Designing a minibinder for a putative Enterobacteriaceae enzyme

Target, a putative enzyme from Enterobacteriaceae: MLGLINQPEHFKQWFGEFITQSRHELDVAPPEPPYQPDEIYDALQQGDTLERLGGLRVLRIDGEVFVNGEKTQLPAPSGLDALATHLTLRADHFGDALEDPSFLAMLAALVNSGYWFFGD

Starting binder: EESDFIELIAEFAEEHKSEFKEAIKAFDDNGVDFEDFDDDLAAFANGDDDVMEDIMKEYYESIIRREHR

Predicted starting complex, target first:
Amino acid sequence: MLGLINQPEHFKQWFGEFITQSRHELDVAPPEPPYQPDEIYDALQQGDTLERLGGLRVLRIDGEVFVNGEKTQLPAPSGLDALATHLTLRADHFGDALEDPSFLAMLAALVNSGYWFFGD
Amino acid sequence: EESDFIELIAEFAEEHKSEFKEAIKAFDDNGVDFEDFDDDLAAFANGDDDVMEDIMKEYYESIIRREHR
């Protein structure tokens, strides 16, 4: 039991969840209607930017990205690093990840949760 | 065993020091309120003994909660 508890992977998973868990209620405003993944792609390609919700905590550890107490569930495509790196995201920050349908679906889910939103 | 785990936490903090400092800057720029921030990622990244002890305590408490029936 103690050997399992002291495994680095268990601590890293817990730490990413602990640090990014909000201590206060976030003021999310999910879009109505929700975005489809192709709408996310089109908006970014037109030059719209994604803004991180104020107060949202995002942390990258060893290629894994944690958002508001949860690890992102996709295998780490290159675009995940951008979410942790930039408060304002443009299409070029994501690079080839925008051509990955699974990444776009994840990004749409994050936008539809209100964690990111399109600015100008 | 606890001393071994403290060394693991210290190694983890040092290994990721630059990543955590970038995250702290992003938190500050994004309006995360440091007065309400219960954990001190900056102090942890710099190896602050009190913060590391607090993090270890929180981690062990989380494990104990999982093991309760």

All structures and outcomes here are computed predictions, and none has been tested by experiment.

1. The binder's Ala13 has no steady contact, Glu19 grazes target Arg60 and Asp62, and Phe27 rests on target Ile19 and Arg57. Are phenylalanine in place of Ala13, aspartate in place of Glu19 and tryptophan in place of Phe27 a help, a hindrance or neither for binding? Prediction: A help, so this candidate becomes the baseline for further swaps. Phe13 packs on target Phe11 and Phe15, while Asp19 holds no contact. Trp27 keeps the old contacts and adds target Val58, hydrogen-bonding to its backbone as phenylalanine's ring cannot. Either new ring could explain the gain.

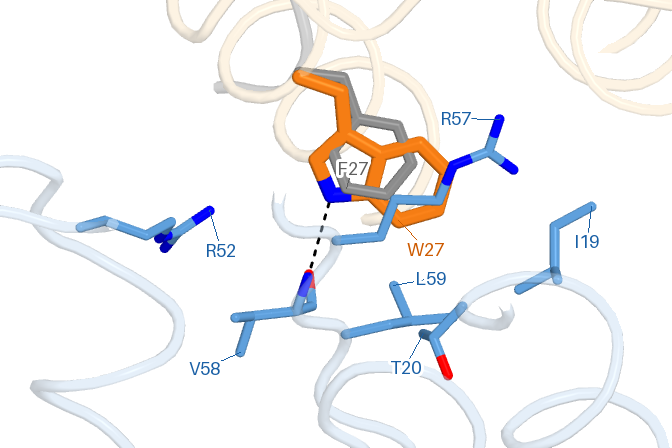
Tryptophan (orange) in place of Phe27 (gray), with target residues including Ile19, Arg57 and Val58 in blue. These views use one predicted model apiece and draw its polar contacts as dashes; the text goes by what most predictions agree on, which may be fewer bonds.

2. Binder Val32 touches target Gly55 and Arg57, and Glu35 meets target Arg23 and His24. Tyr59 lies against target Ile5, His10, Phe11 and Trp14, hydrogen-bonding to the first two. What do methionines in place of Val32 and Glu35, with valine in place of Tyr59, do to binding? Prediction: They greatly impair it. Met32 only brushes target Arg57, Met35 loses target His24, and Val59 keeps just target Phe11 and Trp14. Losing tyrosine's reach and hydroxyl is a likely cost.

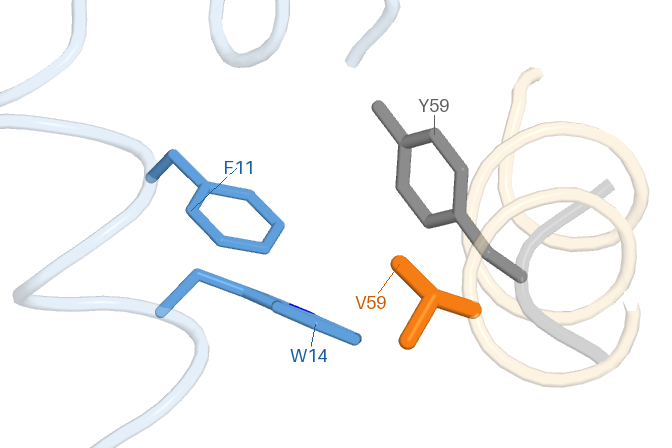
Valine in place of Tyr59 near target Phe11 and Trp14, with the old binder laid onto the new pose.

3. Binder Phe12 sits among target Phe11, Lys12, Phe15 and Ile61, while Ala23 skims target Leu59. With aspartate in place of Phe12 and leucine in place of Ala23, would binding remain the same? Prediction: No, it would fall sharply, and no reliable bound structure emerges. Burying a charge in this oily patch is probably costly, though leucine may contribute.

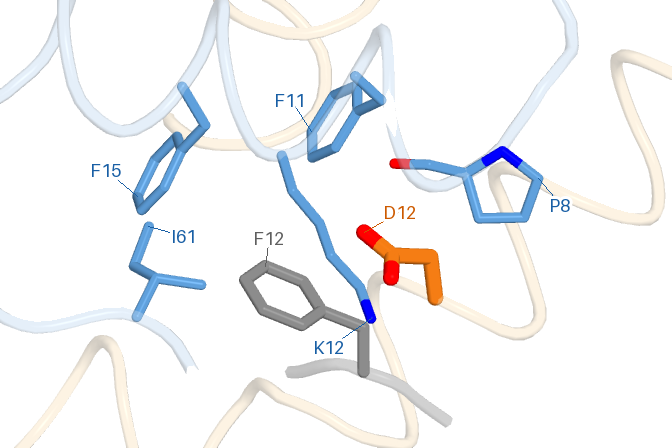
Aspartate in place of Phe12, laid onto the earlier pose near target Phe11, Phe15 and Ile61.

4. Binder Glu2 grazes target Asn6, and Ile55 packs against target Phe11, Trp14 and Phe15. Verdict on lysine in place of Glu2 and threonine in place of Ile55? Prediction: Strongly detrimental. Lys2 finds no lasting partner, and Thr55 retains only target Trp14. The smaller, more polar threonine probably covers the aromatic cluster poorly.

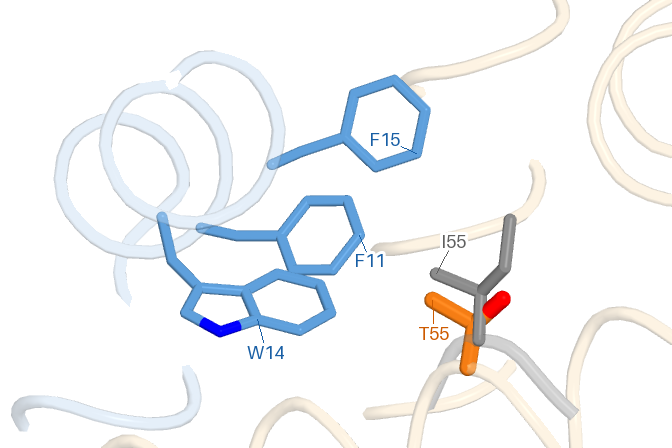
Threonine in place of Ile55, with target Phe11, Trp14 and Phe15.

5. Binder Gly31 brushes target Gly55, and Asp40 has no steady contact. Are aspartate in place of Gly31 and leucine in place of Asp40 harmful or helpful? Prediction: Helpful, apparently, and this is the new baseline. Asp31 remains peripheral, but Leu40 reaches target Phe15, and binder Asp36 gains salt bridges to target Arg23 and Arg57. Trading a charge for hydrocarbon beside an aromatic ring plausibly helps.

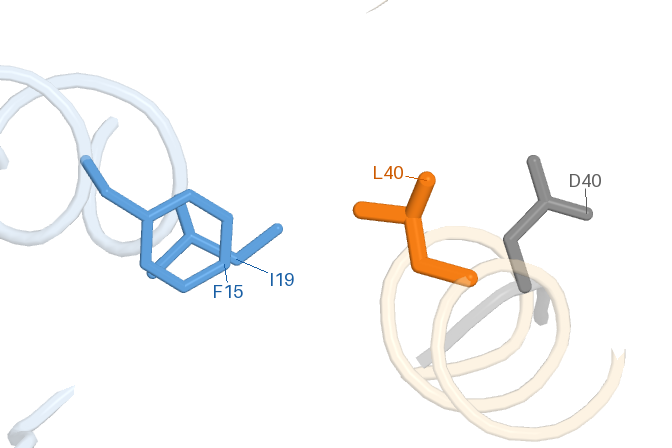
Leucine in place of Asp40, with target Phe15 and Ile19.

6. Binder Leu8 rests on target Pro8, and Asp29 skims target Leu87. Would you call glutamine in place of Leu8 and glutamate in place of Asp29 a help, a hindrance or neither? Prediction: A hindrance. Both keep their contacts, but binder Asp36 loses its bridge to target Arg57, and binder Phe37 leaves target Leu59. Polar glutamine may suit the proline ring less well.

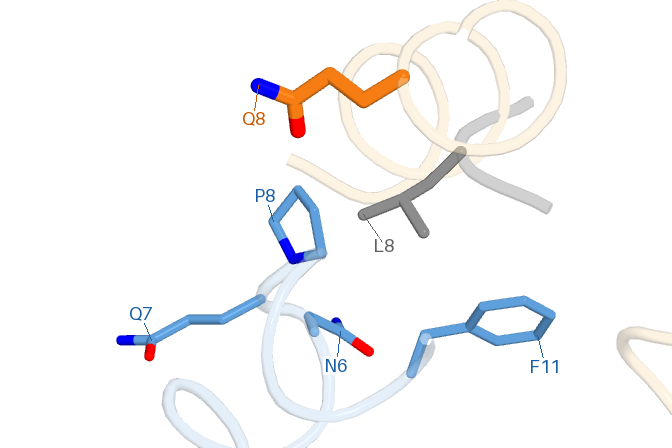
Glutamine in place of Leu8, with target Asn6, Gln7, Pro8 and Phe11.

7. Binder Asp29 and Phe34 lightly touch target Leu87 and Arg57 respectively, while Leu40 packs on target Phe15. What do glutamate in place of Asp29, leucine in place of Phe34 and arginine in place of Leu40 do to binding? Prediction: They impair it. The light contacts persist, but Arg40 holds none, and binder Asp36 loses both salt bridges. This fits a preference for a nonpolar residue at binder position 40.

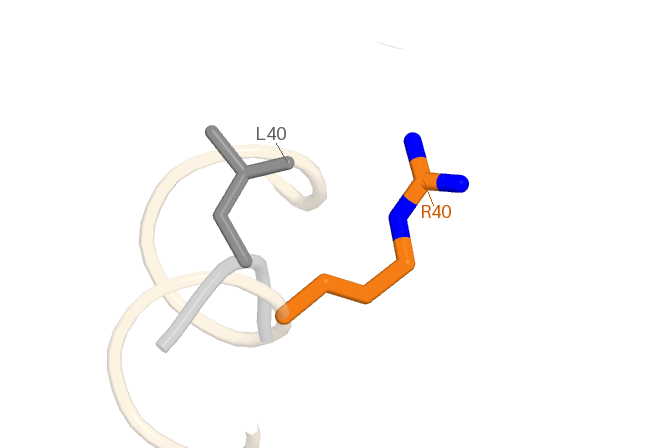
Arginine in place of Leu40, with the old binder laid onto the new pose and no target residue close enough to draw.

8. Binder Glu1 grazes target Asn6, and Asp33 makes a backbone hydrogen bond with target Arg57. If phenylalanine in place of Glu1 and glutamate in place of Asp33 were the only differences from the baseline, would binding remain the same? Prediction: No, it would decrease. Phe1 has no steady partner, while Glu33 keeps the bond and adds one to target His24. The contacts do not explain the decline.

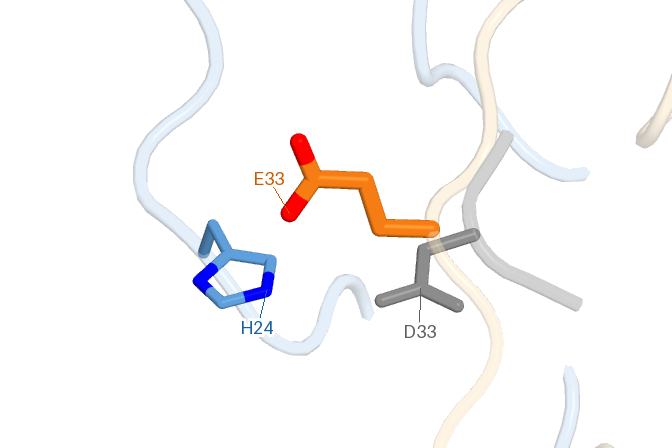
Glutamate in place of Asp33, with target His24.

9. Binder Phe13 and Phe20 both touch target Phe15, and Phe20 also meets target Leu59 and Ile61. Verdict on tryptophans in place of Phe13 and Phe20? Prediction: Highly detrimental. The same contacts remain, so they offer no explanation. The bulkier rings may simply fit less well.

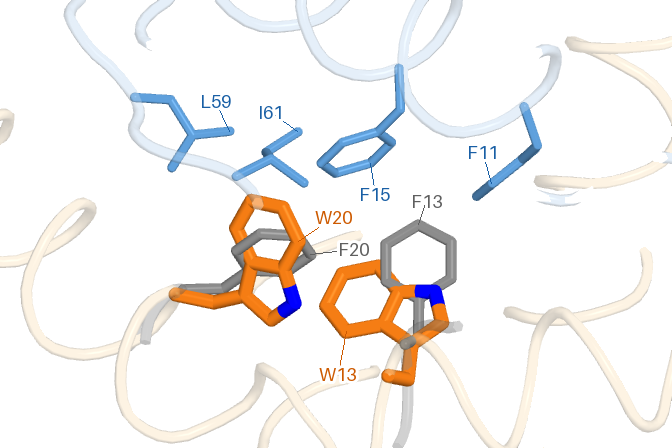
Tryptophans in place of Phe13 and Phe20, with target Phe11, Phe15, Leu59 and Ile61.

10. Binder Phe20 covers target Phe15, Leu59 and Ile61, while Ala23 and Ala26 brush target Leu59 and Leu87 respectively. Are proline in place of Phe20, threonine in place of Ala23 and glutamine in place of Ala26 harmful or helpful? Prediction: Very harmful, apparently, with no dependable placement on the target. Proline removes a well-packed ring and probably disrupts the binder's first helix.

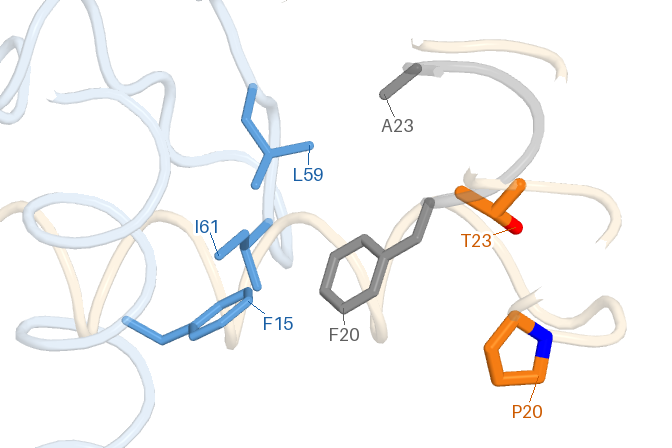
Proline in place of Phe20 and threonine in place of Ala23, laid onto the earlier pose near target Phe15, Leu59 and Ile61.

11. Binder Phe13 packs on target Phe15, Ala26 skims target Leu87, and Glu67 has no lasting contact. Are lysine in place of Phe13, proline in place of Ala26 and aspartate in place of Glu67 a help, a hindrance or neither? Prediction: A major hindrance, leaving the binding arrangement uncertain. Either a charge beside the target's aromatic rings or a proline within the binder's helix could be responsible.

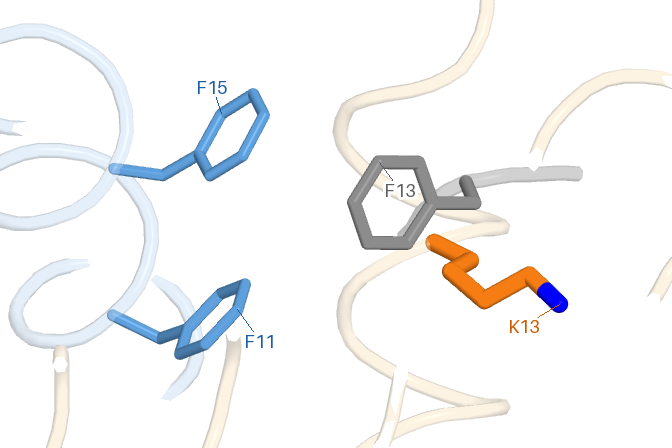
Lysine in place of Phe13, laid onto the earlier pose near target Phe11 and Phe15.

12. Binder Phe5 lies on target Asn6 and Phe11, Asp29 grazes target Leu87, and Asp33 has its backbone bond with target Arg57. What do leucine in place of Phe5, alanine in place of Asp29 and phenylalanine in place of Asp33 do to binding? Prediction: They severely impair it. Leu5 shifts to target Ile5, Ala29 stays marginal, Phe33 loses the bond, and binder Asp36 loses both bridges. Weaker pairing with the target's arginines may be part of the cost.

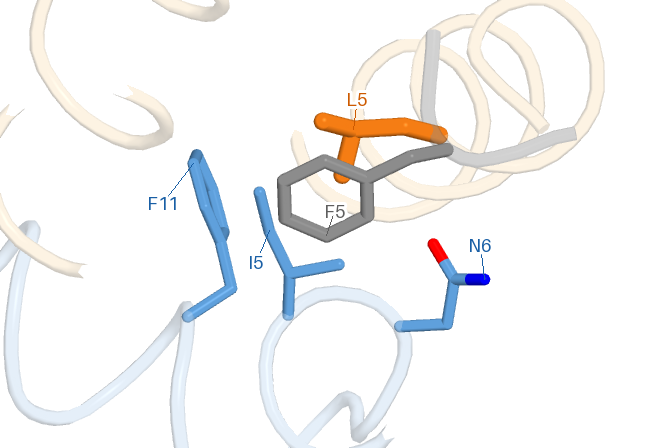
Leucine in place of Phe5, with target Ile5, Asn6 and Phe11.

13. Binder Phe13 touches target Phe15, and Glu15 sits near the like-charged target Asp62. With tyrosine in place of Phe13 and glutamine in place of Glu15, would binding remain the same? Prediction: No, it would drop steeply. Neither new residue holds a contact, and binder His16 loses its hydrogen bond to target Asp62. Tyrosine's hydroxyl may be unwelcome in this nonpolar spot, outweighing any relief of repulsion.

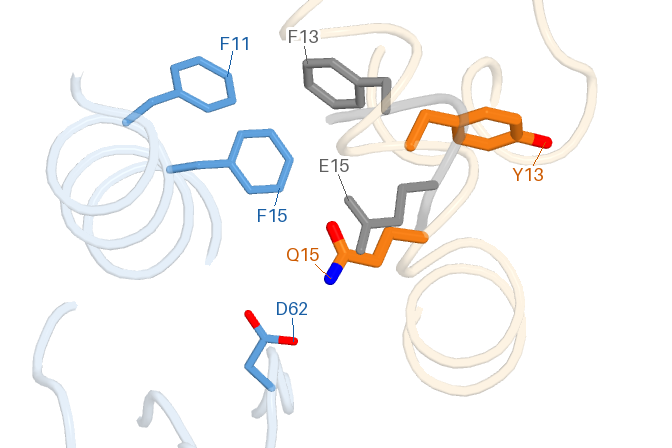
Tyrosine in place of Phe13 and glutamine in place of Glu15, with target Phe11, Phe15 and Asp62.

14. Binder Ile9 rests on target Phe11, and Phe20 on target Phe15, Leu59 and Ile61. Verdict on tryptophan in place of Ile9 and lysine in place of Phe20? Prediction: Severely detrimental, with no trustworthy complex. Tryptophan may crowd the interface, and lysine brings a charge to a hydrophobic surface.

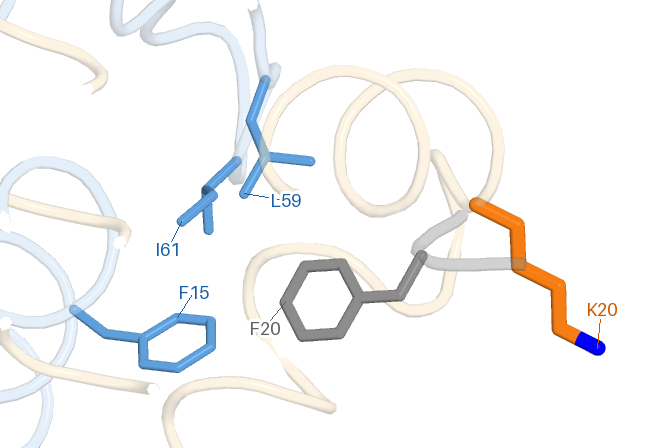
Lysine in place of Phe20, laid onto the earlier pose near target Phe15, Leu59 and Ile61.

15. Binder Phe13 meets target Phe15, while Tyr59 spans target Ile5, His10, Phe11 and Trp14. Are isoleucine in place of Phe13 and valine in place of Tyr59 harmful or helpful? Prediction: Very harmful, apparently, and the binder's position is unresolved. Both replacements are hydrophobic, which suggests that ring shape and reach matter too.

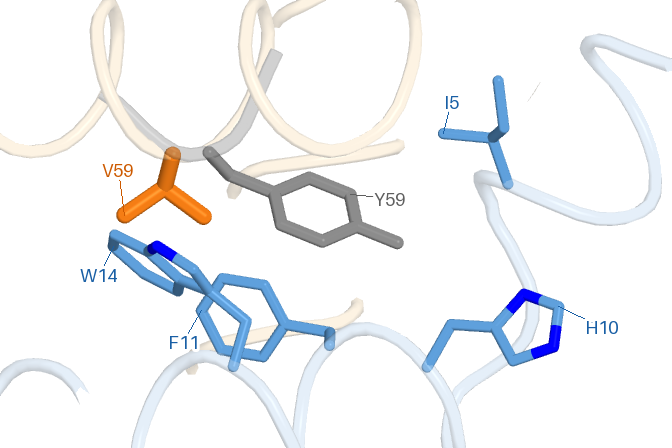
Valine in place of Tyr59, laid onto the earlier pose near target Ile5, His10, Phe11 and Trp14.

16. Binder Phe37 packs on target Phe15, Ile19 and Leu59, and Tyr59 bonds to the backbone of target Ile5 beside the aromatic cluster. Are valine in place of Phe37 and lysine in place of Tyr59 a help, a hindrance or neither? Prediction: A large hindrance. Val37 keeps only target Ile19, and Lys59 trades all of tyrosine's partners for target Phe18. Neither seems able to fill the space a ring leaves.

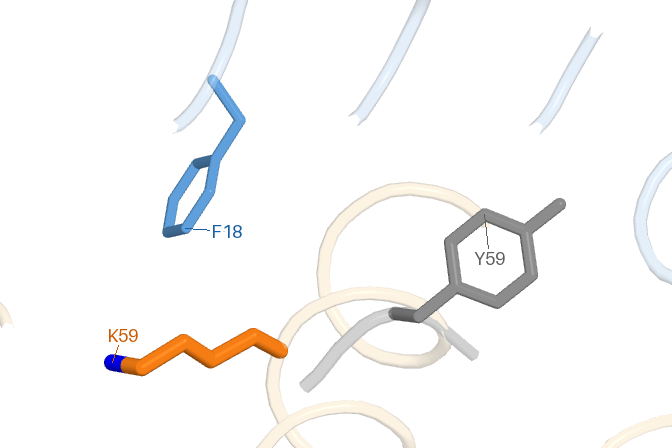
Lysine in place of Tyr59 near target Phe18, with the old binder laid onto the new pose.

17. Binder Asp29 brushes target Leu87, and Phe37 covers target Phe15, Ile19 and Leu59. What do arginine in place of Asp29 and valine in place of Phe37 do to binding? Prediction: They greatly impair it. Arg29 stays marginal, Val37 holds no contact, and binder Asp33 loses its bond with target Arg57. Valine again looks too short.

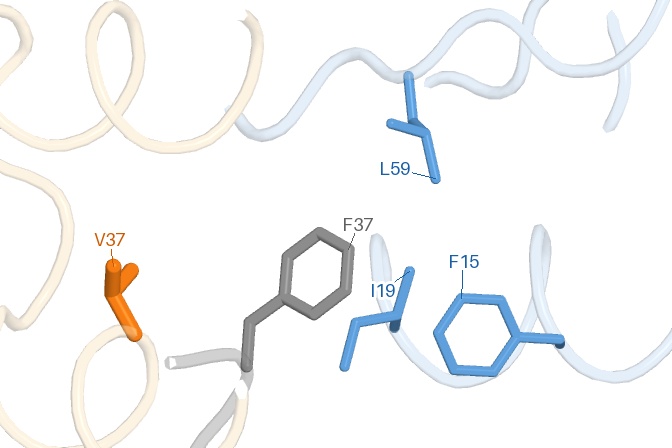
Valine in place of Phe37, with target Phe15, Ile19 and Leu59.

18. Binder Glu1 skims target Asn6, and Leu40 rests on target Phe15. With glutamine in place of Glu1 and isoleucine in place of Leu40, would binding remain the same? Prediction: No, it would increase, making this the baseline. Gln1 has no steady partner, Ile40 keeps target Phe15, and binder Phe5 moves from target Phe11 to Gln7 and Pro8. Isoleucine may fit more snugly, but the contacts give no clear reason.

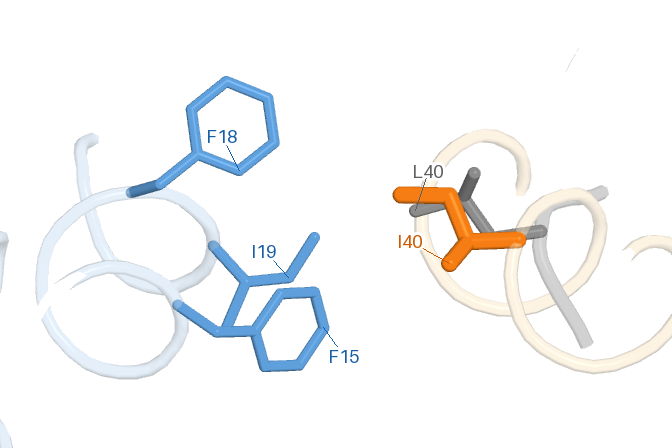
Isoleucine in place of Leu40, with target Phe15, Phe18 and Ile19.

19. Binder Phe37 lies against target Phe15, Ile19 and Leu59, and Glu58 against target Trp14. Verdict on asparagine in place of Phe37 and histidine in place of Glu58? Prediction: Strongly detrimental. His58 adds target Phe18, but Asn37 makes no steady contact, and binder Ile40 loses target Phe15. A small polar side chain probably leaves this hydrophobic patch poorly covered.

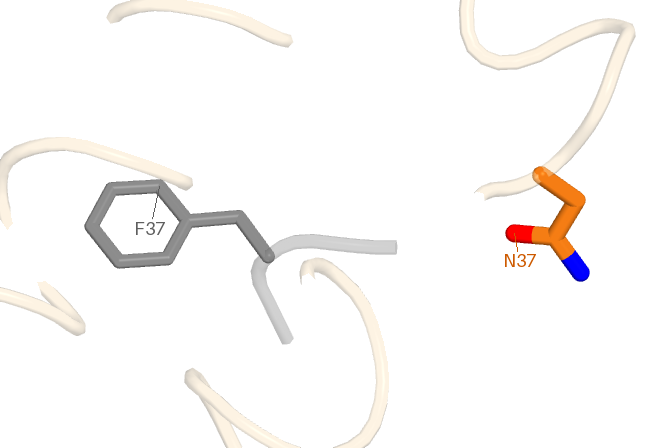
Asparagine in place of Phe37, with the old binder laid onto the new pose and no target residue close enough to draw.

Candidate 18 is the best overall, with a confidently modelled interface and far better predicted binding than the start. It carries forward Gln1, Phe13, Asp19, Trp27, Asp31 and Ile40.

Final binder: QESDFIELIAEFFEEHKSDFKEAIKAWDDNDVDFEDFDDILAAFANGDDDVMEDIMKEYYESIIRREHR

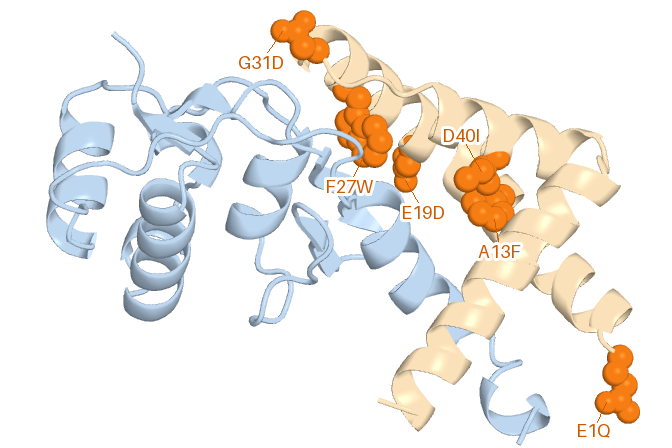
The final complex, with the target pale blue, the binder pale orange and side chains that differ from the start as orange spheres.

What does this target want from a binder? Since swaps always come in groups, each preference is an inference. The predictions favor close nonpolar cover of target Phe11, Trp14, Phe15, Ile19, Leu59 and Ile61. On the binder, that means phenylalanine at 12, 13, 20 and 37, isoleucine at 9, 40 and 55, and tyrosine at 59, which also bonds to the backbone of target Ile5.

Around this core, they favor binder Phe5 and Leu8 against target Pro8, and binder Trp27 bonding to the backbone of target Val58. They also favor keeping the binder's polar links: Asn30 to the backbone of target Leu53, Gly55 and Leu56, Asp33 to target Arg57, Asp36 to target Arg23 and Arg57, and His16 to target Asp62. They argue against charged, small polar or shortened side chains in the core, tryptophan at binder positions 9, 13 and 20, tyrosine at 13, and proline in the binder's first helix.